The target is the bacterial ribonuclease VapC: MGLMLNTNVFIHSERSKSQIDFSPWEEYGDVYISAVTVSELLVGVHYADNESRRARRSAFVESILSKVPVLDFNTEVARVHAGLFASLSRQGMMIGAHDLIISATALVHNCAVLTENKNEFERVPGLETILFIKT

The starting antibody Fv, with VH and VL each numbered sequentially from its first residue, is: VH: EVKLVESEGGLVQPGSSMKFSCTASGFSLSEYAMAWVRQVPGKGLEWVANINQDGSIKDYLDSLKSRFIISRDNAKNILYLQMSSLKSEDTATYYCARYHKQGTMDYWGQGTTLTVSS VL: DIVMTQSQKFMSTSVGDRVSVTCKASQNVLKWLAWYQQKPGQSPKALIYSANKRFSGVPDRFTGSGSGTDFTLTINNVQSEDLAYFCQQSFGDGDTFGGGTKLEIK

Here is the predicted structure of the unmutated complex.
């Protein structure tokens, strides 16, 4: 089983200027990131308000990409995503668009989702959600 | 206490129309997606329709889509099922049900029986 | 259209027994499966959601298992009531129910 990291986990690490300790979650095996999360991190690089901050954010994101495998939104993920979208929408349980893509990606790849906010992810049946606790 | 109470059923002739109401108490209807499910003797349970919280999304069993209309009045805490052009195969006990946050129907009414017969 | 099949309509059993009720989906429904109990003349009561999670107040003698297409409700310590059990899928754009399995208590 893999561990998929949500954007907030990385933003917290960047702001605290410390590496994330994954020891508490070693039982989940390998660590992954969704392509949508890569997109969210890179938006932060483009929105930097000066050259120094942009360089720091870019270096941080590139460091993640050099270490963490990225899982793409492909046709297999899209089929699961469409089913989740229809089910959650029909039942009044819709979650954020990017969270739904992350959920579908995690389901296809048999990953748990590590996040600071598990409330929306818990709406997805069959998805294991792990609360990331700061400090 | 969560309760769902369907309006009184009845015996009607083929081609007739009928409207069921389901009165909710113990919770705000506006917070939940709702469904109608019927139980045809010998066939078990059959989902009829569902409606999201504000009524913007409605879905129906394909064979019923042209004759049945689900609606809700959140201010009155009432769910409705309008049935037209009734046929003998519509004979069933009709339940209103509330969707749990995980897509399962956690509370059901006691049911109301519709008989469509000449 | 996702068809839910409960191949056994009736199962004979005794009070205190362990029984397994099976349900098969015609397509992968992930873990979007629920189990309901129904007593004669009464409305269904929810037991299990997300294939293996019990609703609050449901005794732990009810256990759900499976994912994808094959699902099982395991009932330990069967009680002396004449009960039916139904599965339901909710993946995609519609709900469908299994035909039900009735326990005949001897």
């Amino acid at each position: 089983m893999g561990l998929m990291l949500n954007t907030n986990v990385f933003i917290h690490s960047e702001r605290s200027k410390s590496q994330i300790d994954f020891s508490p979650w070693e039982e989940y095996g390998d660590v992954y990131i969704s392509a949508v999360t890569v997109s969210e991190l890179l938006v932060g690089v483009h929105y930097a308000d000066n050259e120094s901050r942009r360089a720091r954010r870019s270096a941080f994101v590139e460091s993640i990409l050099s270490k963490v495998p990225v899982l793409d939104f492909n046709t297999e993920v899209a089929r699961v995503h469409a089913g989740l979208f229809a089910s959650l929408s029909r039942q009044g349980m819709m979650i954020g668009a990017h969270d739904l893509i992350i959920s579908a990606t995690a389901l296809v790849h048999n990953c748990a989702v590590l996040t600071e906010n598990k409330n929306e992810f818990e709406r997805v049946p069959g998805l294991e959600t792990i609360l990331f606790i700061k400090t | 206490e969560v309760k769902l109470v369907e309006s009184e059923g009845g015996l009607v002739q083929p081609g007739s129309s009928m409207k069921f109401s389901c009165t909710a108490s113990g919770f705000s209807l506006s917070e939940y997606a709702m469904a109608w499910v019927r139980q045809v003797p010998g066939k078990g349970l059959e989902w009829v329709a569902n409606i999201n919280q504000d009524g913007s999304i409605k879905d129906y069993l394909d064979s019923l889509k042209s004759r049945f209309i689900i609606s809700r009045d959140n201010a009155k805490n009432i769910l409705y099922l309008q049935m037209s052009s009734l046929k003998s195969e519509d004979t069933a006990t009709y339940y209103c049900a509330r969707y749990h946050k995980q897509g399962t129907m956690d509370y059901w009414g006691q049911g109301t029986t519709l008989t469509v017969s000449s | 259209d996702i068809v839910m099949t409960q191949s056994q309509k009736f199962m004979s059993t005794s009070v205190g027994d362990r029984v397994s009720v099976t349900c098969k989906a015609s397509q992968n429904v992930l873990k979007w499966l629920a189990w309901y109990q129904q007593k004669p003349g009464q409305s269904p009561k929810a037991l299990i959601y997300s294939a293996n999670k019990r609703f609050s107040g449901v005794p732990d003698r009810f256990t759900g298992s499976g994912s994808g297409t094959d699902f099982t409700l395991t009932i330990n310590n069967v009680q002396s009531e004449d009960l039916a059990y139904f599965c339901q899928q909710s993946f995609g754009d519609g709900d469908t129910f299994g035909g039900g399995t009735k326990l005949e208590i001897k």

Nothing here is measured in the laboratory, and every structure and effect on binding is a computed prediction.

The first round makes VL p.Trp32Phe in CDR-L1, where the tryptophan lies against the target's helical Leu84, Ser87 and Leu88 and its loop residue Pro125. The substitution is predicted to strengthen binding, and the variant becomes the incumbent. Phenylalanine keeps these contacts except Leu88, while the backbone of VL Gly94 gains a hydrogen bond to target Arg90. The smaller ring may cover this largely nonpolar patch while letting CDR-L3 settle more favorably.

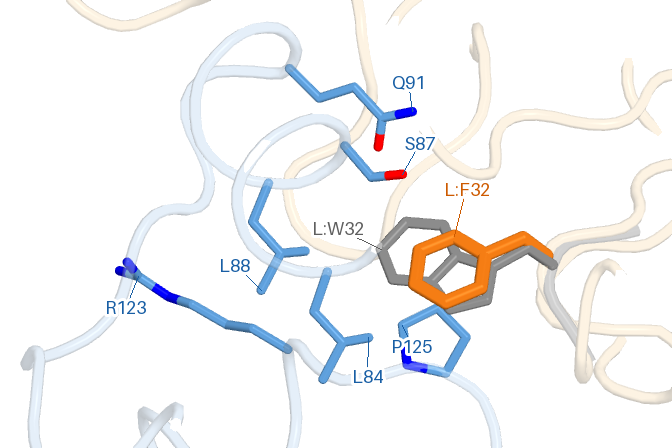
VL p.Trp32Phe is shown beside target Leu84, Ser87, Leu88 and Pro125, with the old side chain gray, the new one orange and the target's residues blue. Only one of the repeated predictions is pictured each time, with dashes for its possible hydrogen bonds; the text goes by what most predictions agree on, which may be fewer bonds.

Round two, VL p.Asp95Thr, replaces a CDR-L3 aspartate that forms a salt bridge with target Arg90. Predicted affinity decreases sharply. Threonine makes no lasting contact, and although VH Asp59 now pairs with the arginine, VH Asn50 and VH Tyr99 lose hydrogen bonds to it. A backbone bond between VL Gly92 and target Ser87 also goes. The carboxylate probably holds Arg90 where its other partners can reach it.

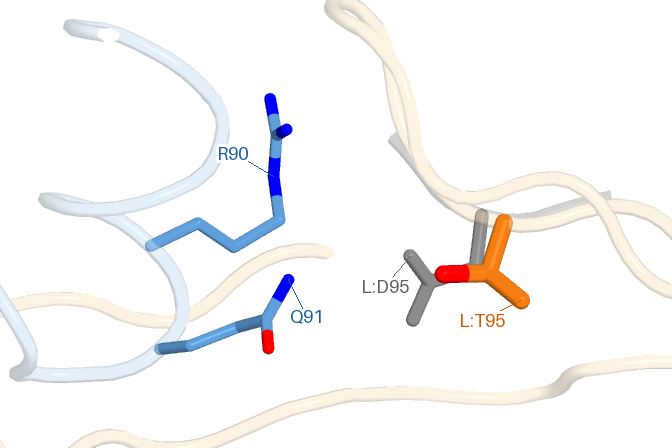
VL p.Asp95Thr is shown with target Arg90 and Gln91.

In round three, VH p.His100Thr alters a CDR-H3 residue that only grazes target Met93. The change is predicted to weaken binding greatly, and no reliable complex emerges. So slight a contact does not explain the loss, though the histidine may support the shape of its loop.

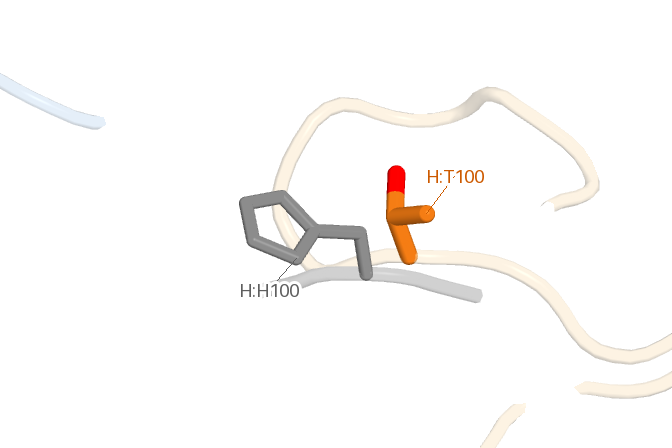
VH p.His100Thr is shown with no target residue close enough to draw.

Round four brings VL p.Gly92Asp to CDR-L3, where the glycine's main chain hydrogen-bonds to target Ser87 and Arg90, including a bond to the serine's backbone. This is predicted to diminish binding severely. The variant cannot be placed on the target with confidence. A loop pressed this close to a helix may have no room for a side chain, or may need a conformation that glycine adopts most easily.

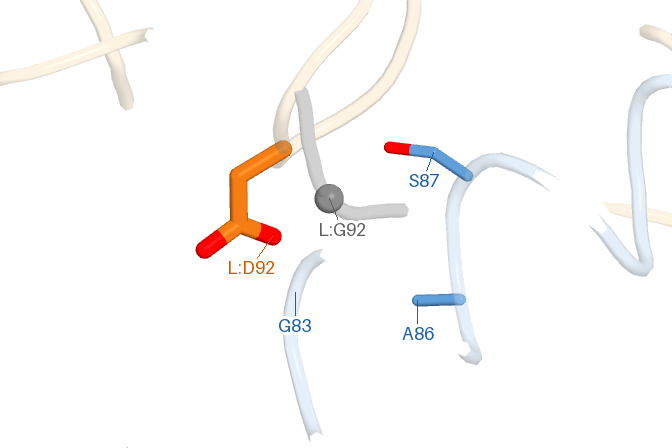
VL p.Gly92Asp, laid onto the earlier design's pose, is shown near target Gly83, Ala86 and Ser87.

Round five combines VH p.Asn52Gln and VH p.Ile57Tyr in CDR-H2. The asparagine skims target Ser89 and Arg90, and the isoleucine rests on both. Together they bring a large decrease in predicted affinity. VH Gln52 bonds to the Ser89 backbone, but VH Tyr57 finds no steady partner, and Arg90 loses hydrogen bonds from VH Asn50 and VH Tyr99 as well as its contact with VH Asp59. The larger side chains seem to disturb the arginine's surroundings, though their separate effects are unknown.

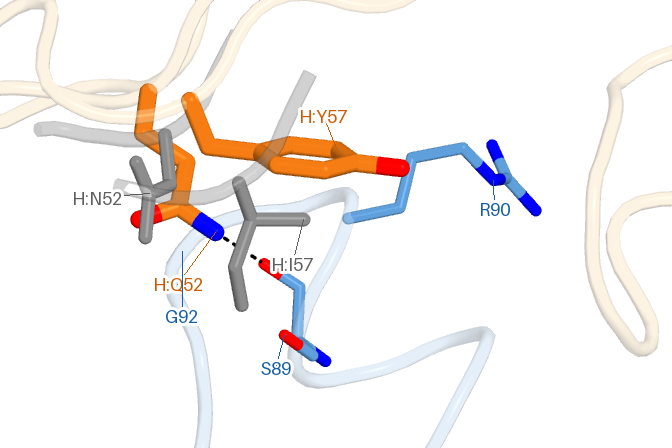
VH p.Asn52Gln and VH p.Ile57Tyr are shown with target Ser89, Arg90 and Gly92.

Round six pairs the reversion VL p.Phe32Trp with VL p.Phe91Tyr. VL Phe32 contacts target Leu84, Ser87 and Pro125, while VL Phe91, in CDR-L3, lies over target Gly83. The pair is predicted to weaken binding markedly, leaving no dependable binding geometry. Both rings grow beside the same stretch of helix, so crowding is possible, but this round cannot apportion the loss.

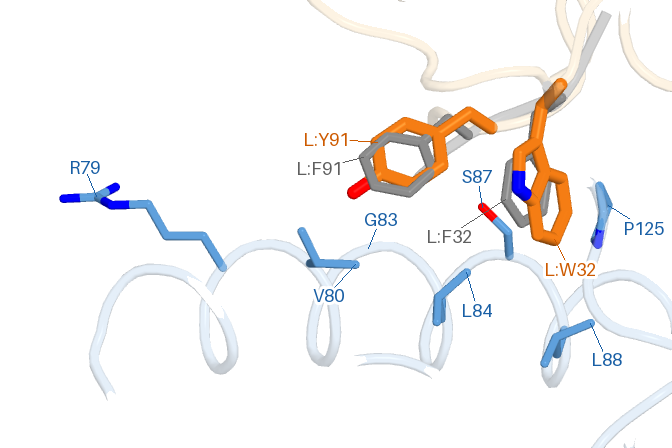
VL p.Phe32Trp and VL p.Phe91Tyr are shown with target Gly83, Leu84, Ser87, Leu88 and Pro125.

Round seven introduces VH p.Asp59Gln in CDR-H2 and VH p.Gln102His in CDR-H3. The aspartate leans on target Arg90, and the glutamine just brushes target Glu122. Predicted affinity increases, and both substitutions enter the incumbent. VH Gln59 still touches Arg90, while VH His102 hydrogen-bonds to the Glu122 backbone and packs against target Arg123 and Pro125. VL Ser50 loses contact with that proline. An imidazole offers both a polar group and a flat face, which plausibly suits this site, but neither substitution is tested alone.

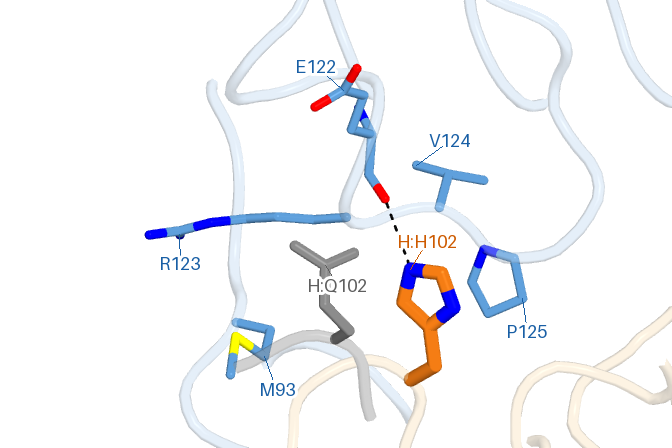
VH p.Gln102His is shown with target Glu122, Arg123, Val124 and Pro125.

In round eight, VH p.Tyr32Phe removes a hydroxyl from a CDR-H1 residue with no persistent target contact. Predicted affinity is essentially unchanged, so the incumbent stays. Phenylalanine likewise stays clear of the target, suggesting that the hydroxyl matters little to recognition.

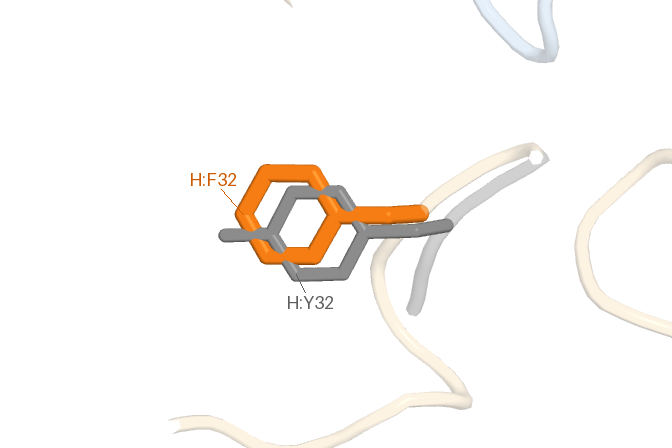
VH p.Tyr32Phe is shown with no target residue within drawing distance.

Round nine tries VL p.Gly92Gln at the glycine whose backbone bonds to target Ser87 and Arg90. A steep decrease in predicted affinity follows, with no credible complex. Since neutral glutamine fares like aspartate, negative charge alone is an unlikely explanation.

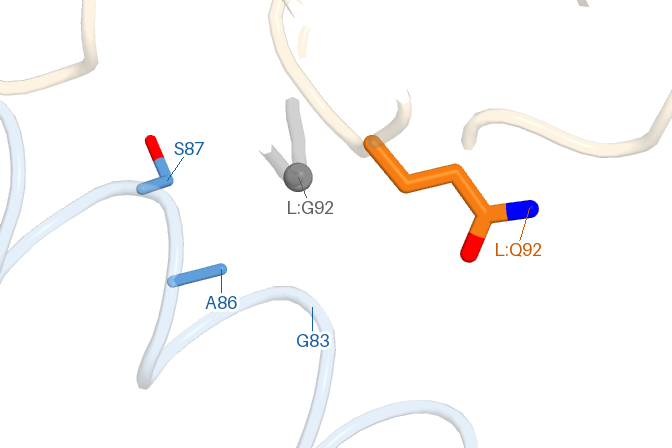
VL p.Gly92Gln is shown near target Gly83, Ala86 and Ser87.

Round ten, VL p.Phe91Arg, replaces the ring covering target Gly83. It is predicted to diminish binding greatly, and the position of the antibody becomes uncertain. A glycine leaves a shallow, exposed patch on a helix, which probably accommodates a flat ring better than a flexible, charged chain.

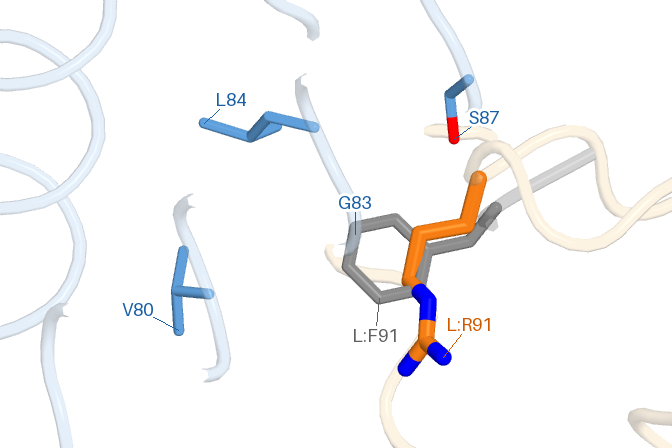
VL p.Phe91Arg, superimposed on the earlier design's pose, is shown with target Val80, Gly83, Leu84 and Ser87.

Round eleven makes VL p.Phe91Tyr by itself, again changing the ring over target Gly83. It is predicted to boost binding and joins the incumbent. Tyrosine keeps that contact, although VL Ser90 and VL Gly92 each give up a backbone hydrogen bond to target Ser87. The contacts do not account for the gain. The loss in round six may therefore reflect the restored tryptophan or its combination with tyrosine, although VH has also changed since then.

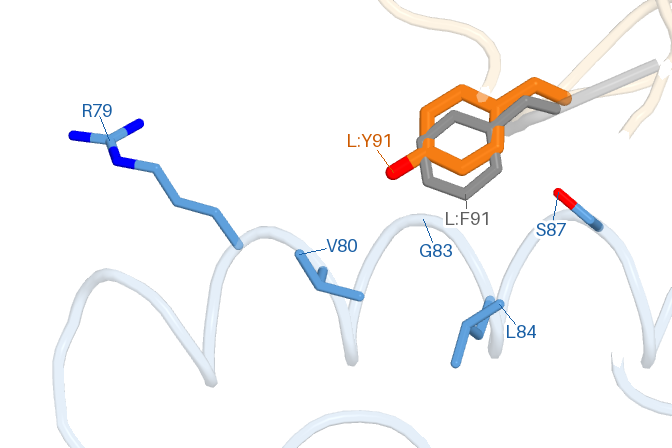
VL p.Phe91Tyr is shown with target Arg79, Val80, Gly83, Leu84 and Ser87.

In round twelve, VH p.Tyr99Lys replaces a CDR-H3 tyrosine that hydrogen-bonds to target Arg90 and packs against target Gln91. The substitution is predicted to weaken binding substantially. Lysine holds neither contact, VH Asn50 loses its bonds to Arg90, and VH Ala33 parts from Gln91. New contacts from VL Leu30, VL Ser50 and VL Tyr91 do not compensate. Lysine probably suffers from lacking the ring and from bringing positive charge close to the arginine.

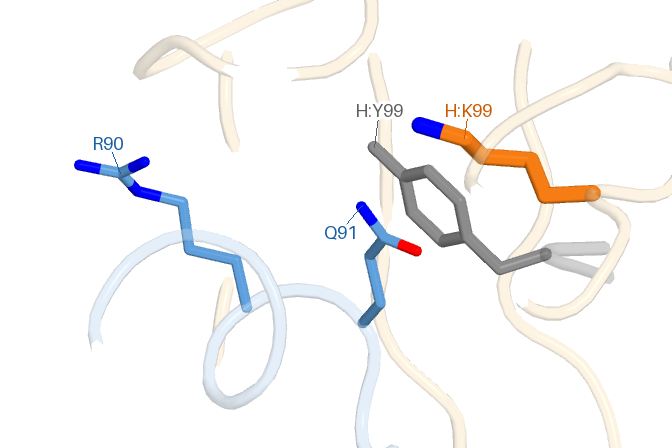
VH p.Tyr99Lys is shown with target Arg90 and Gln91.

Round thirteen makes VH p.Asn50Leu in CDR-H2, where the asparagine touches target Arg90 and hydrogen-bonds to both its backbone and side chain. Predicted affinity decreases by a wide margin. Leucine still touches the arginine but cannot form those bonds. VH Gln59 gains one, yet VH Tyr99 loses its hold on Arg90 and Gln91, and VL Phe32 loses a contact it had regained with target Leu88. Similar size is apparently not enough without the polar amide.

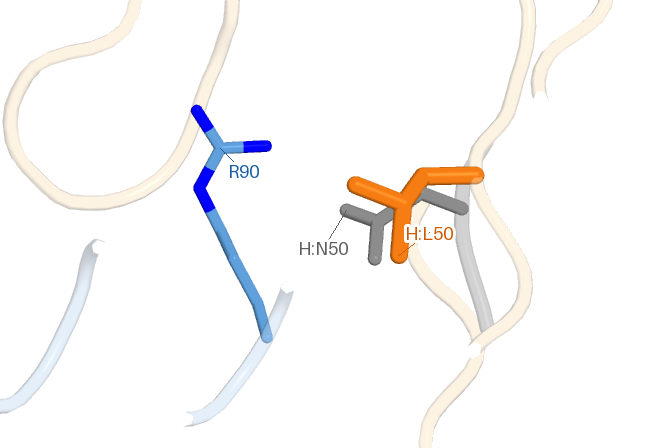
VH p.Asn50Leu is shown with target Arg90.

Round fourteen, VL p.Lys31Asn, changes a CDR-L1 lysine lying against target Pro125 and Gly126. Binding is predicted to stay about the same, and the lysine is retained. Asparagine touches the same residues, so this loop contact seems to need neither length nor positive charge.

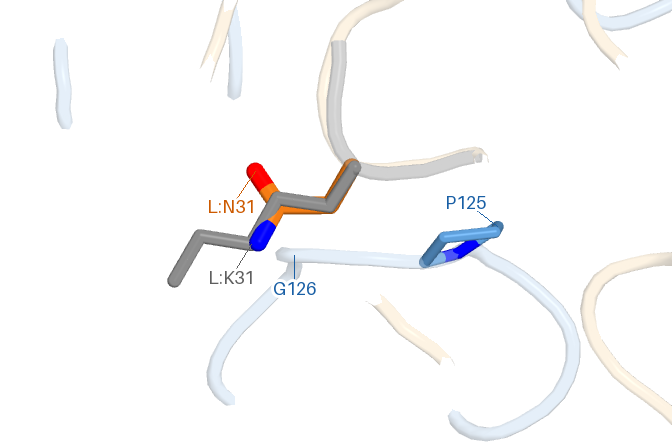
VL p.Lys31Asn is shown with target Pro125 and Gly126.

Round fifteen repeats VL p.Gly92Gln, now beside VL Tyr91, where the glycine backbone still bonds to target Ser87 and Arg90. It is again predicted to diminish binding severely. No trustworthy complex results, so the neighboring tyrosine does not appear to relax the constraint.

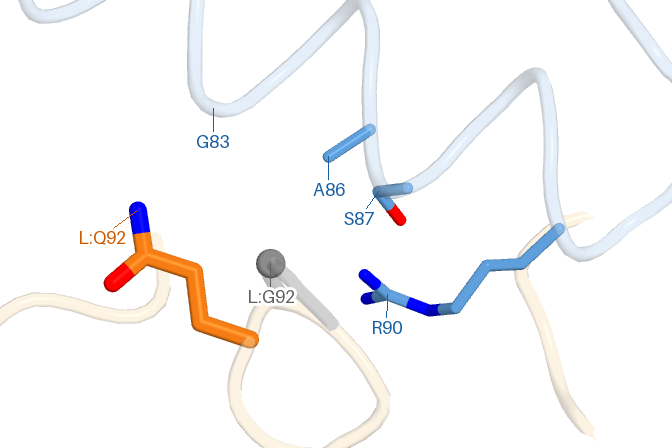
VL p.Gly92Gln is shown with target Gly83, Ala86, Ser87 and Arg90.

Round sixteen applies VL p.Gly92Asp to the same incumbent and the same main-chain contacts. Predicted affinity decreases drastically, and the arrangement of the complex is again unresolved. Any attraction to the nearby target Arg90 seemingly cannot offset the cost of replacing glycine.

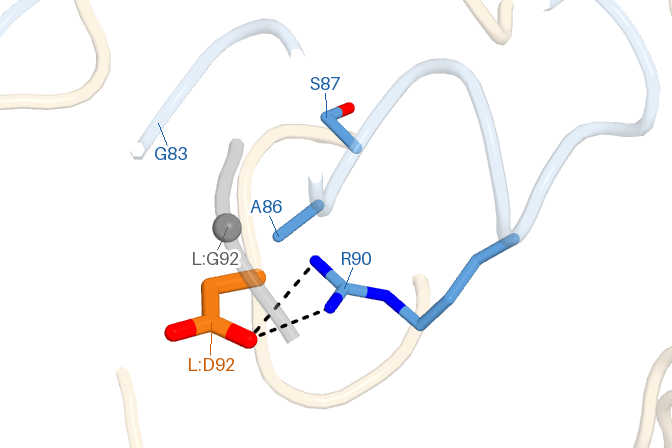
VL p.Gly92Asp is shown beside target Gly83, Ala86, Ser87 and Arg90.

Round seventeen joins VL p.Gly92Arg with VL p.Asp95Ser, changing both the glycine that bonds to target Ser87 and Arg90 and the aspartate that pairs with Arg90. The combination is predicted to weaken binding greatly and gives no convincing complex. It adds bulk and positive charge near the arginine while removing its counterion, and either change could be responsible.

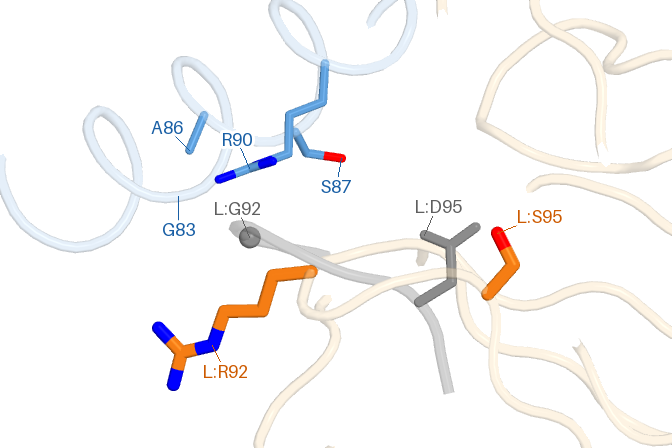
VL p.Gly92Arg and VL p.Asp95Ser are shown with target Gly83, Ala86, Ser87 and Arg90.

The best design is the incumbent from round eleven, carrying VH p.Asp59Gln, VH p.Gln102His, VL p.Trp32Phe and VL p.Phe91Tyr. Its interface is modelled with confidence, and its predicted affinity is far above that of the start.

Its sequence is: VH: EVKLVESEGGLVQPGSSMKFSCTASGFSLSEYAMAWVRQVPGKGLEWVANINQDGSIKQYLDSLKSRFIISRDNAKNILYLQMSSLKSEDTATYYCARYHKHGTMDYWGQGTTLTVSS VL: DIVMTQSQKFMSTSVGDRVSVTCKASQNVLKFLAWYQQKPGQSPKALIYSANKRFSGVPDRFTGSGSGTDFTLTINNVQSEDLAYFCQQSYGDGDTFGGGTKLEIK

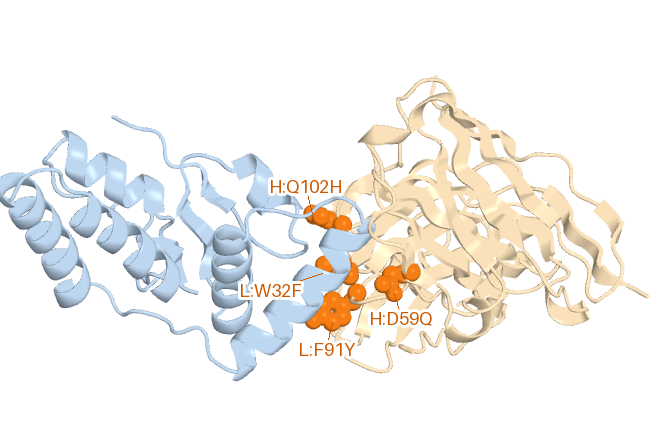
The whole final complex is shown with the target pale blue, the binder pale orange and the side chains that differ from the start as orange spheres.

The predictions favor a binder built around target Arg90 and Gln91. The arginine is best served by a carboxylate at VL 95, an amide at VH 50 and a tyrosine at VH 99, whose ring also covers Gln91. Glycine at VL 92 lets the main chain meet the helix at Ser87 and Arg90. Aromatic rings suit the neighboring surface, with phenylalanine at VL 32 over target Leu84 and Pro125, and tyrosine at VL 91 over target Gly83. Histidine at VH 102, adopted together with glutamine at VH 59, extends the interface across target Glu122 to Pro125. VL 31 and VH 32 tolerate the changes tried. The predictions disfavor a side chain at VL 92, positive charge at VL 91 or VH 99, joint enlargement of VH 52 and VH 57, threonine in place of VH His100, and the loss of the polar partners at VH 50 and VL 95 that hold Arg90.